# Reading a nanobody interface on dCTP deaminase, change by change

An aspartate exposed on a strand gives this site its character: it offers a negative charge right beside greasy neighbours, so a binder has to satisfy both. The target is the dUMP-forming dCTP deaminase from Alkalispirochaeta, and the binder is a nanobody. All structures here are computed, and each change in binding is judged by a prediction model's view of the interface, not by a laboratory measurement.

Target sequence: MILSGREIKSHLGERIVIDPFSDSQLNPNSYNLKLHNMLRVYRNRTLDMRVENFSDEVSIPPEGLLLEPQKLYLGRTVEFTATDGFVPMLEGRSSVGRLGLFIHVTAGFGDVGFRGFWTLEMFCVQPIRIYAGVEICQIFYHTLEGAYEPYQSGKYQNNQGIQHSLLYRDFQGS

Starting nanobody: EVQLVESGGGVVQPGGSLRLSCVASRIPDDYRITAWYRQTPGNQRDWLATILREGSTIYADSVKGRFTVSRDNAKNTVYLQMNSLRPEDTALYYCRDFLHGYWGQGTLVTVSS

In silico complex, binder last:
């Protein structure tokens, strides 16, 4: 079952944290999350799964930032979110996607107990100017049936900023 | 490792006041989100209030106007000020850190004449 927007709001502070929260961002079945002004971009054109690929910070200025196609931009949500007993999920918004800007969230099917800012994998099909504070994606919550193991020690738990890929750690220690 | 320690519980008469403290170790102050709960024997924990990282507060209807949450970042401490206490407020009081999901051990509040 998916929580309605009314039900999301009824759990704020108790089982759902969305910080900051604004009623204007609430939808019938979800909550819109805003794009933070900080992005990260990988330094190298070629990425390698076996090594840590370093990234640089890029800020979105007040006049907006022009994104180029065929380039990965890592962003984050303005909002910190946490949940207890619900499965959080992120999706893009159709109005954003119709401009050819795609927001992929690899942890968009989140585990019960995920806490943090969401890292957004963003790419565009043609040049697009983006602005900080835009409601770039939406979060929604599923109920979970049965007993579960809380997510406590994953690579991205308690993320406090934009986290580039940690996949290289899966190759270490073997 | 994060540890949460509640204190300030005790015995108080109806209509009285009490201030609980929740001290956390090893949590960056800028990202702390802390909630207070209470539990009576045989019942689930009831949520009371939450203070968000920028200082905004959210209260359960049952305690609005009587309880206040505040934070002292210098002491890494969150407070629950409880006023106009009633016998129904007798419970074990817990704090919880939403950033890491940890609970404290609880502090007992008894309201009796």
């Amino acid at each position: 079952m998916i929580l309605s927007g009314r039900e999301i709001k009824s759990h704020l502070g108790e089982r759902i944290v969305i910080d900051p929260f604004s009623d204007s961002q609430l939808n019938p079945n979800s909550y819109n999350l805003k794009l933070h002004n900080m992005l990260r971009v990988y330094r190298n054109r070629t990425l390698d799964m076996r090594v840590e690929n370093f990234s640089d910070e890029v800020s979105i200025p007040p006049e907006g930032l022009l994104l180029e196609p065929q380039k990965l931009y890592l962003g984050r949500t303005v909002e910190f979110t946490a949940t207890d007993g619900f499965v959080p999920m992120l999706e893009g918004r159709s109005s954003v996607g119709r401009l050819g800007l795609f927001i992929h969230v690899t942890a968009g099917f989140g585990d019960v107990g995920f806490r943090g800012f969401w890292t957004l994998e963003m790419f565009c099909v043609q040049p697009i100017r983006i602005y900080a504070g835009v409601e770039i994606c939406q979060i929604f919550y599923h109920t979970l049936e049965g007993a579960y193991e809380p997510y406590q020690s994953g690579k991205y738990q308690n993320n406090q900023g934009i986290q580039h890929s940690l996949l290289y750690r899966d190759f270490q220690g073997s | 490792e994060v540890q949460l320690v509640e204190s300030g519980g005790g015995v108080v008469q109806p209509g009285g006041s009490l201030r609980l403290s929740c001290v956390a170790s090893r949590i960056p102050d800028d990202y702390r989100i802390t909630a207070w709960y209470r539990q009576t024997p045989g019942n689930q924990r009831d949520w009371l209030a939450t203070i968000l990282r920028e200082g905004s507060t959210i209260y359960a209807d049952s305690v609005k106007g009587r309880f206040t949450v505040s934070r002292d970042n210098a002491k890494n401490t969150v407070y629950l000020q409880m006023n106009s206490l009633r016998p129904e407020d007798t419970a074990l009081y817990y704090c919880r850190d939403f950033l890491h999901g940890y609970w404290g051990q609880g502090t007992l509040v008894t309201v009796s004449s």

Residues are counted sequentially along each chain, not by an antibody numbering scheme.

The aspartate is the target's D19. Near it lie V17, F80 and D84 on strands, and L12, G13, E14, R15 and R115 in loops. In the starting nanobody, R53 in CDR2 forms a salt bridge with D19, and L52 rests against the same residue. T50 hydrogen-bonds through its side chain to the backbone of G13. In CDR3, R96 pairs with D84, F98 lies against E14 and V17, and L99 covers F80. This nanobody is the first current lead.

## The CDR3 tip and the floor of CDR2

The first mutant is F98→L/L99→K. In terms of binding the target, this pair presumably makes the binder far inferior to the current lead, which stays. In the lead, both residues also hydrogen-bond to R115 through their own backbone. The mutant's predicted placement is too uncertain to compare contacts. Lysine puts a charge where leucine covered the F80 ring, which may hurt, but the two changes are not separated.

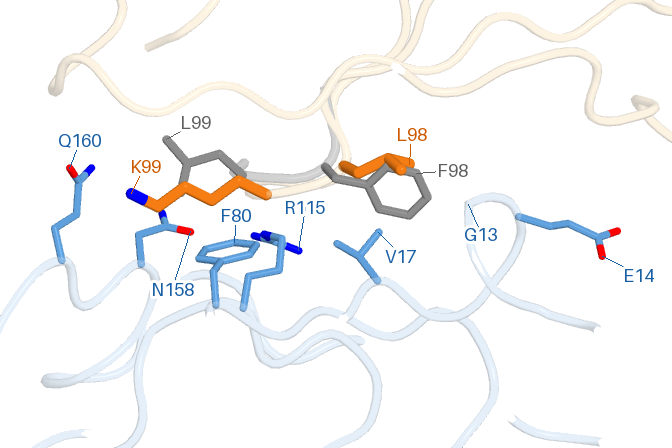
F98→L/L99→K laid onto the earlier design's pose, old side chains gray, new ones orange, and target residues including V17, F80 and R115 blue. Here and below, any dashes link polar atoms that lie close in one sampled model; a bond that most other predictions lack is treated as absent in the text.

Next comes T50→V/H100→R. The interface with the target is predicted to bind much worse, and the lead is kept. T50 sits in CDR2 against G13, while H100 in CDR3 only comes near R115 and N158. Again the model gives no reliable placement for the new side chains. Valine cannot make threonine's side-chain hydrogen bond to G13, a likely part of the loss, though H100→R may share in it.

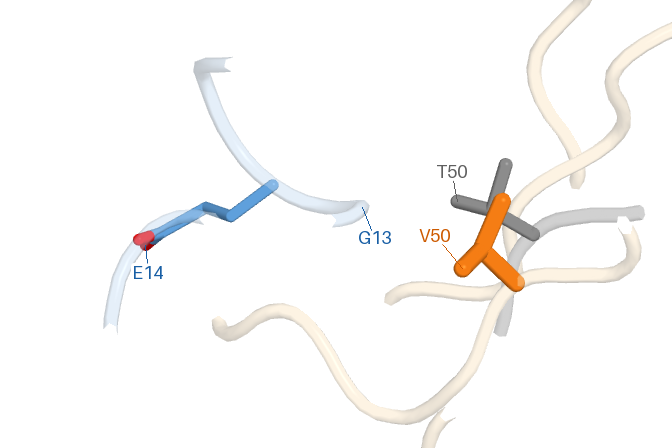
T50→V, with target residues G13 and E14.

The mutant L52→H/R96→Y follows. The target is expected to be bound far worse than by the current lead, which remains in place. L52 had been resting on D19 and R96 had been paired with D84. The new positions are too uncertain to read, so the contacts cannot say which change matters.

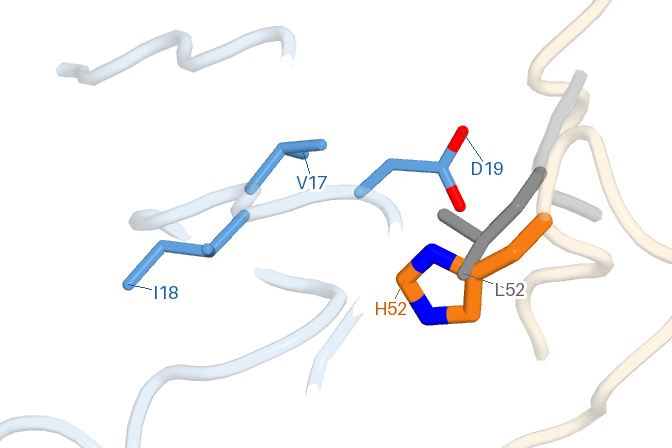
L52→H, with target residues V17, I18 and D19.

R96→Y is now made alone. Binding strength seems, by prediction, about level with the current lead, and the lead is retained. The salt bridge with D84 is gone, Y96 merely comes close to R115, and L52 no longer rests on D19. The salt bridge therefore seems to add little here. By comparison, the large drop of the previous pair probably needs L52→H, alone or in combination.

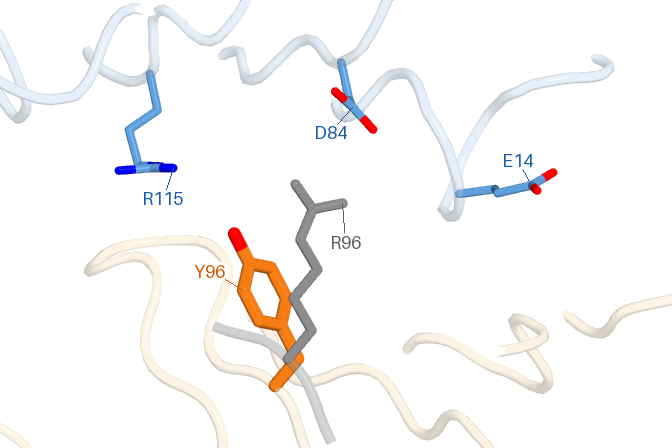
R96→Y, with target residues E14, D84 and R115.

## The D19 contact and the CDR3 aromatic

Now, when it comes to R53→K/F98→W, predicted binding to the target gets better, and this mutant becomes the current lead. K53 keeps only a hydrogen bond from its backbone to D19; the arginine's salt bridge is lost. W98 gives up E14 and the backbone bond to R115, but lies against R15, V17, A82, T83 and D84. I33 in CDR1 now also reaches D19. Tryptophan's larger aromatic surface plausibly helps, but the pair leaves the credit undivided.

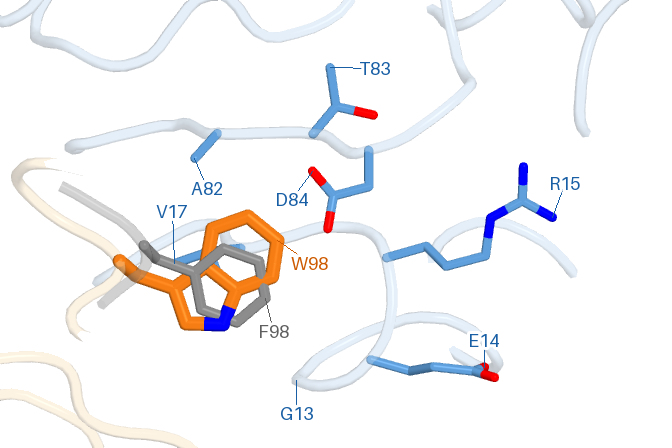
F98→W, with target residues G13, E14, R15, V17, A82, T83 and D84.

The I58→L mutant changes a CDR2 residue that lies against L12. It is predicted to engage the target about as strongly as the current lead, which is not replaced. The contact with L12 survives. Isoleucine and leucine are similar in size and equally greasy, which fits the result.

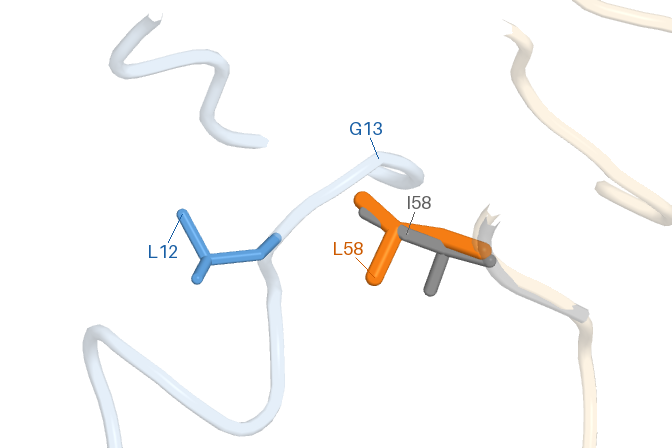
I58→L, with target residues L12 and G13.

T50→L tests position 50 by itself. In terms of binding the target, it presumably makes the binder far inferior to the current lead, which stands. L50 still touches G13, but the side-chain hydrogen bond to that residue's backbone disappears. I33 also loses D19 and F80, and Y31 loses F117. New contacts appear, including a hydrogen bond from W98's side chain to the backbone of E14, yet they do not compensate. Leucine has no polar group to replace threonine's hydroxyl, the likeliest reason for the drop.

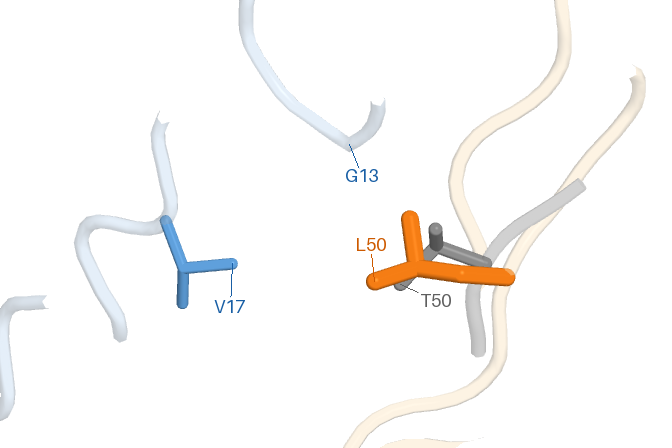
T50→L, with target residues G13 and V17.

With T50→I/L99→G, the interface is predicted to bind much worse, so the lead carries on. The whole binder shifts on the target. I50 has no lasting contact, and G99 only comes near D84, whereas L99 had covered F80 and Q160. Glycine has no side chain to lay over F80, which may contribute, but the isoleucine is just as much a suspect.

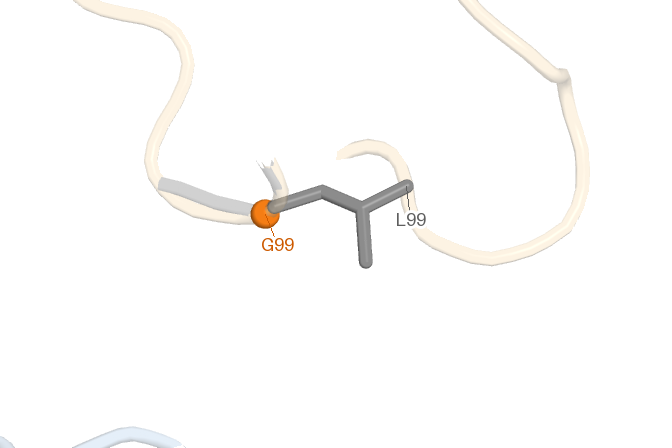
L99→G, with the old binder laid onto the new pose and no target residue close enough to be drawn.

## CDR1 and the base of CDR3

Following I33→F/R96→K, the target is expected to be bound worse than by the current lead, which is kept. F33 holds on to D19 and F80 but loses V17. K96 only skims D84, without the salt bridge R96 had. Phenylalanine is bulkier than isoleucine and may fit less well. Losing the salt bridge looks a weaker explanation, since R96→Y cost little in the earlier lead, but the pair does not settle it.

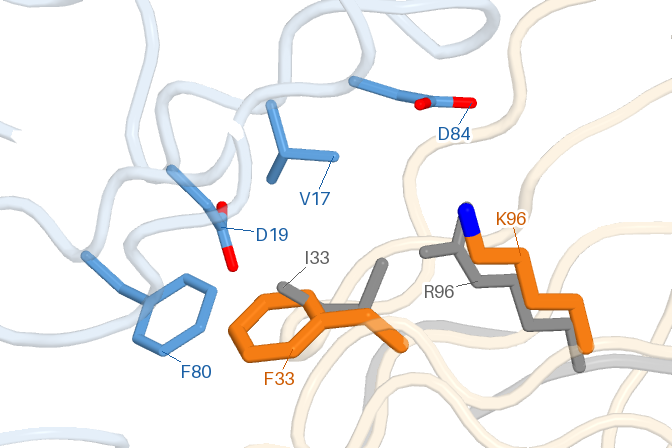
I33→F/R96→K, with target residues V17, D19, F80 and D84.

Next is L52→I/R96→T. Binding strength seems, on prediction, far lower than for the current lead, which is unchanged. I52 touches both V17 and D19, one more residue than leucine did, while T96 has no steady partner. Elsewhere, I33 and the backbone of K53 let go of D19, and the backbone of H100 loses its hydrogen bond to R115. Threonine has no charge to pair with D84, but that alone need not explain so large a fall.

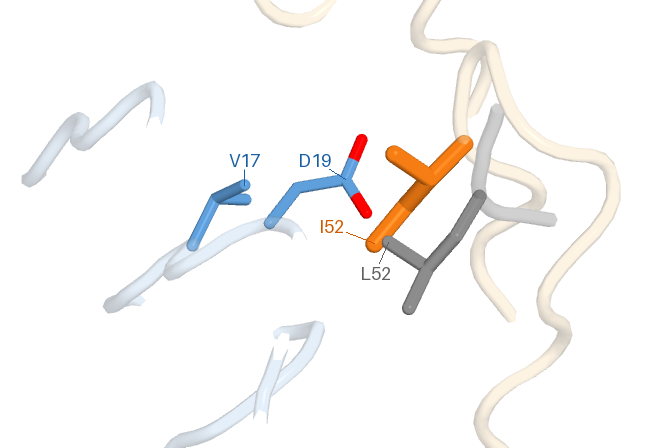
L52→I, with target residues V17 and D19.

Now, when it comes to H100→Q, predicted binding to the target stays about where it was, and the lead is not replaced. Both residues hydrogen-bond to R115 through their backbone, and that bond persists. Because the side chain does not make it, swapping one polar side chain for another plausibly matters little.

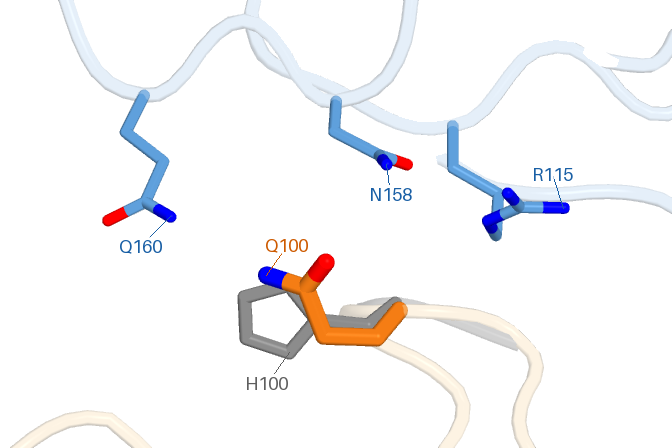
H100→Q, with target residues R115, N158 and Q160.

The L99→V mutant is predicted to engage the target more strongly than the current lead did, and it takes over as the lead. V99 still covers F80, gives up Q160, and gains a hydrogen bond from its backbone to R115. R96 also no longer sits near R115, a neighbour of like charge. Valine is smaller than leucine but still greasy, which seems to suit F80. As a single change, this one earns its credit directly.

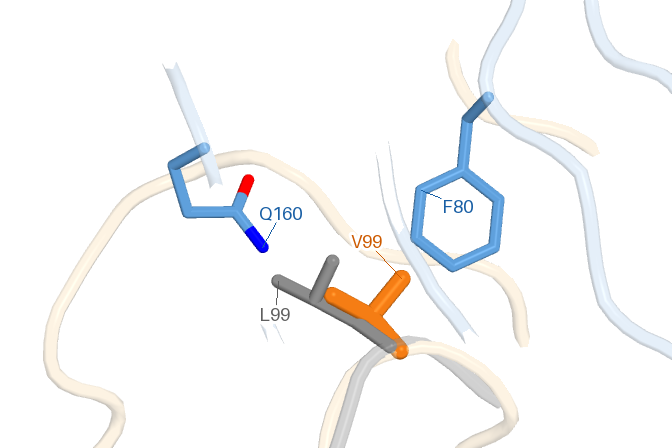
L99→V, with target residues F80 and Q160.

## CDR3 against F80, and the edges of the site

T57→L/V99→N comes next. In terms of binding the target, it presumably makes the binder inferior to the current lead, which stays. Residue 57 in CDR2 has no steady contact before or after. N99 only hovers near F80, R115 and N158, and the backbone bond to R115 is lost. Asparagine is polar, a poor match for the F80 ring, so position 99 is the likelier cause, though not proven.

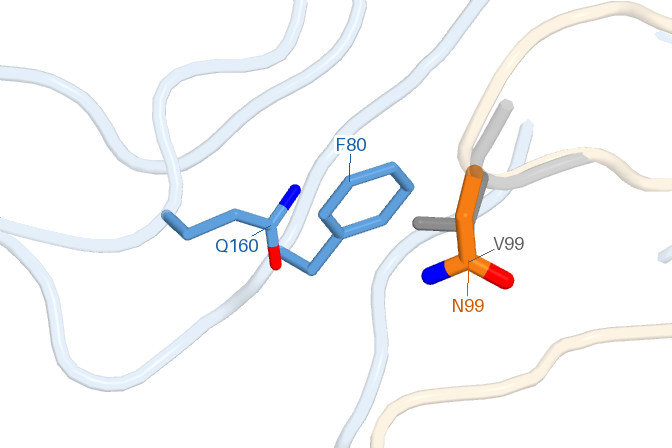
V99→N, with target residues F80 and Q160.

For L52→Y/I58→Y, the interface is predicted to bind worse, and the lead is retained. Yet the contacts grow. Y52's side chain hydrogen-bonds to the backbone of G13 and lies against V17, I18 and D19, while Y58 touches G13 as well as L12. The contacts do not explain the decline.

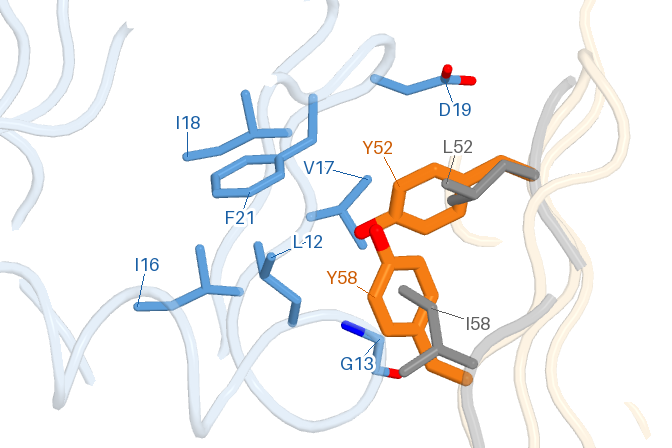
L52→Y/I58→Y, with target residues including L12, G13, V17, I18 and D19.

Following I33→M/V99→Y, the target is expected to be bound far worse than by the current lead, which remains. M33 keeps V17, D19 and F80. Y99 still meets F80 but loses the backbone bond to R115, and Y31 loses its hydrogen bonds to D19 and its contact with F80. Tyrosine is much larger than valine and may crowd this spot, though methionine cannot be cleared.

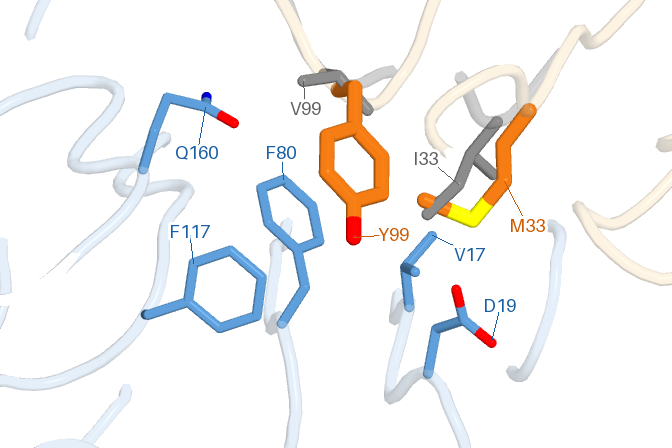
I33→M/V99→Y, with target residues V17, D19, F80, F117 and Q160.

In the mutant D29→E/L52→S, binding strength seems, by prediction, lower than for the current lead, which is kept. D29 in CDR1 had only neared Q160, and E29 has no steady contact. S52 just grazes D19, where L52 had rested firmly. Y31's bond to the backbone of D19 and K53's backbone bond to D19 also vanish. Serine is small and polar and cannot supply leucine's greasy surface, a plausible cause.

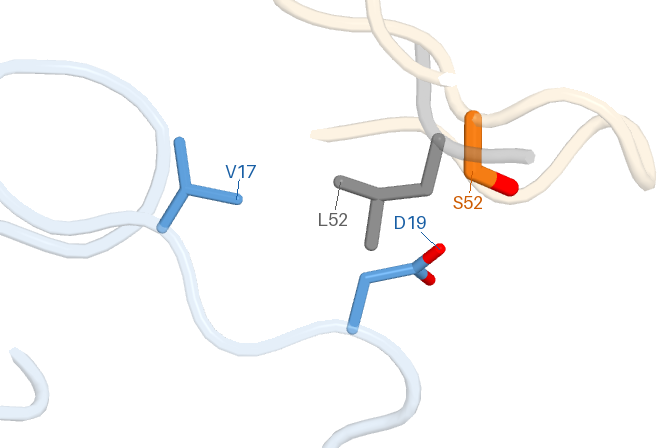
L52→S, with target residues V17 and D19.

Now, when it comes to G101→A in CDR3, predicted binding to the target stays about where it was, and the lead is unchanged. A101 rests against R115, which glycine had only approached. Alanine adds just one small methyl group, so little effect is unsurprising.

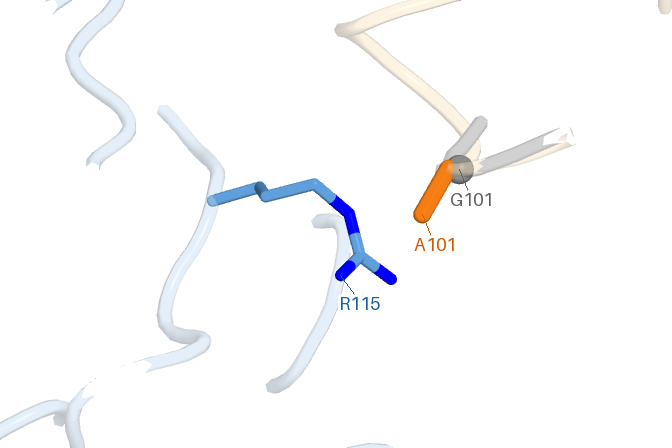
G101→A, with target residue R115.

## The final interface

The overall best is the lead carrying R53→K, F98→W and L99→V, predicted to bind far better than the starting nanobody.

Final nanobody: EVQLVESGGGVVQPGGSLRLSCVASRIPDDYRITAWYRQTPGNQRDWLATILKEGSTIYADSVKGRFTVSRDNAKNTVYLQMNSLRPEDTALYYCRDWVHGYWGQGTLVTVSS

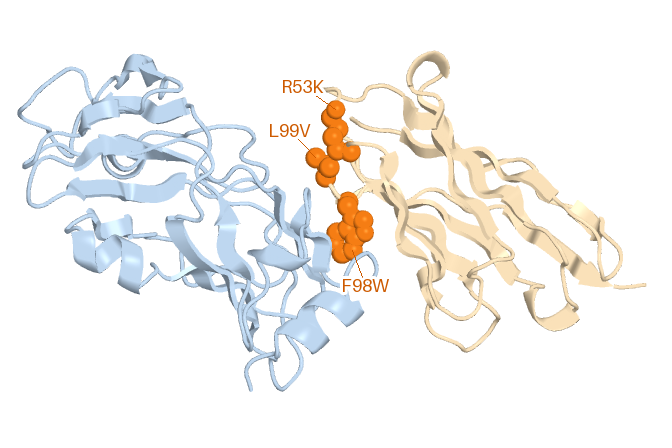
The whole final complex, target pale blue and binder pale orange, with the side chains that differ from the start as orange spheres.

## What this target wants from a binder

The predictions favor a small hydroxyl-bearing side chain at binder position 50, facing G13. Leucine there fails on its own, and valine and isoleucine fail within pairs. Position 99, over F80, favors a compact greasy residue: valine beats leucine directly, while lysine, glycine, asparagine and tyrosine all fall in pairs.

Position 98 appears to suit a broad aromatic, although tryptophan arrived together with R53→K. That pair also shows that a salt bridge to D19 is not essential. Leucine at 52 looks worth keeping beside D19, since histidine, isoleucine, tyrosine and serine all accompany losses, never alone. Isoleucine at 33 is likewise the safer choice over phenylalanine or methionine, with the same doubt.

Some positions are forgiving. Position 58 accepts isoleucine or leucine against L12, 100 accepts histidine or glutamine, and 101 accepts glycine or alanine. Position 96 tolerated tyrosine in the starting nanobody, so its salt bridge to D84 seems optional there.

The framework contacts of Y37 with E14 and W47 with G13 and E14 were never varied, nor was Y31, which meets D19, F80 and F117. Their importance is inferred from contacts alone. What to avoid is losing the hydrogen bond at G13, or placing charge, polarity or excess bulk over F80. Nor should added contacts be taken as a gain in themselves: the double tyrosine mutant touched more of the target and was still predicted to bind worse.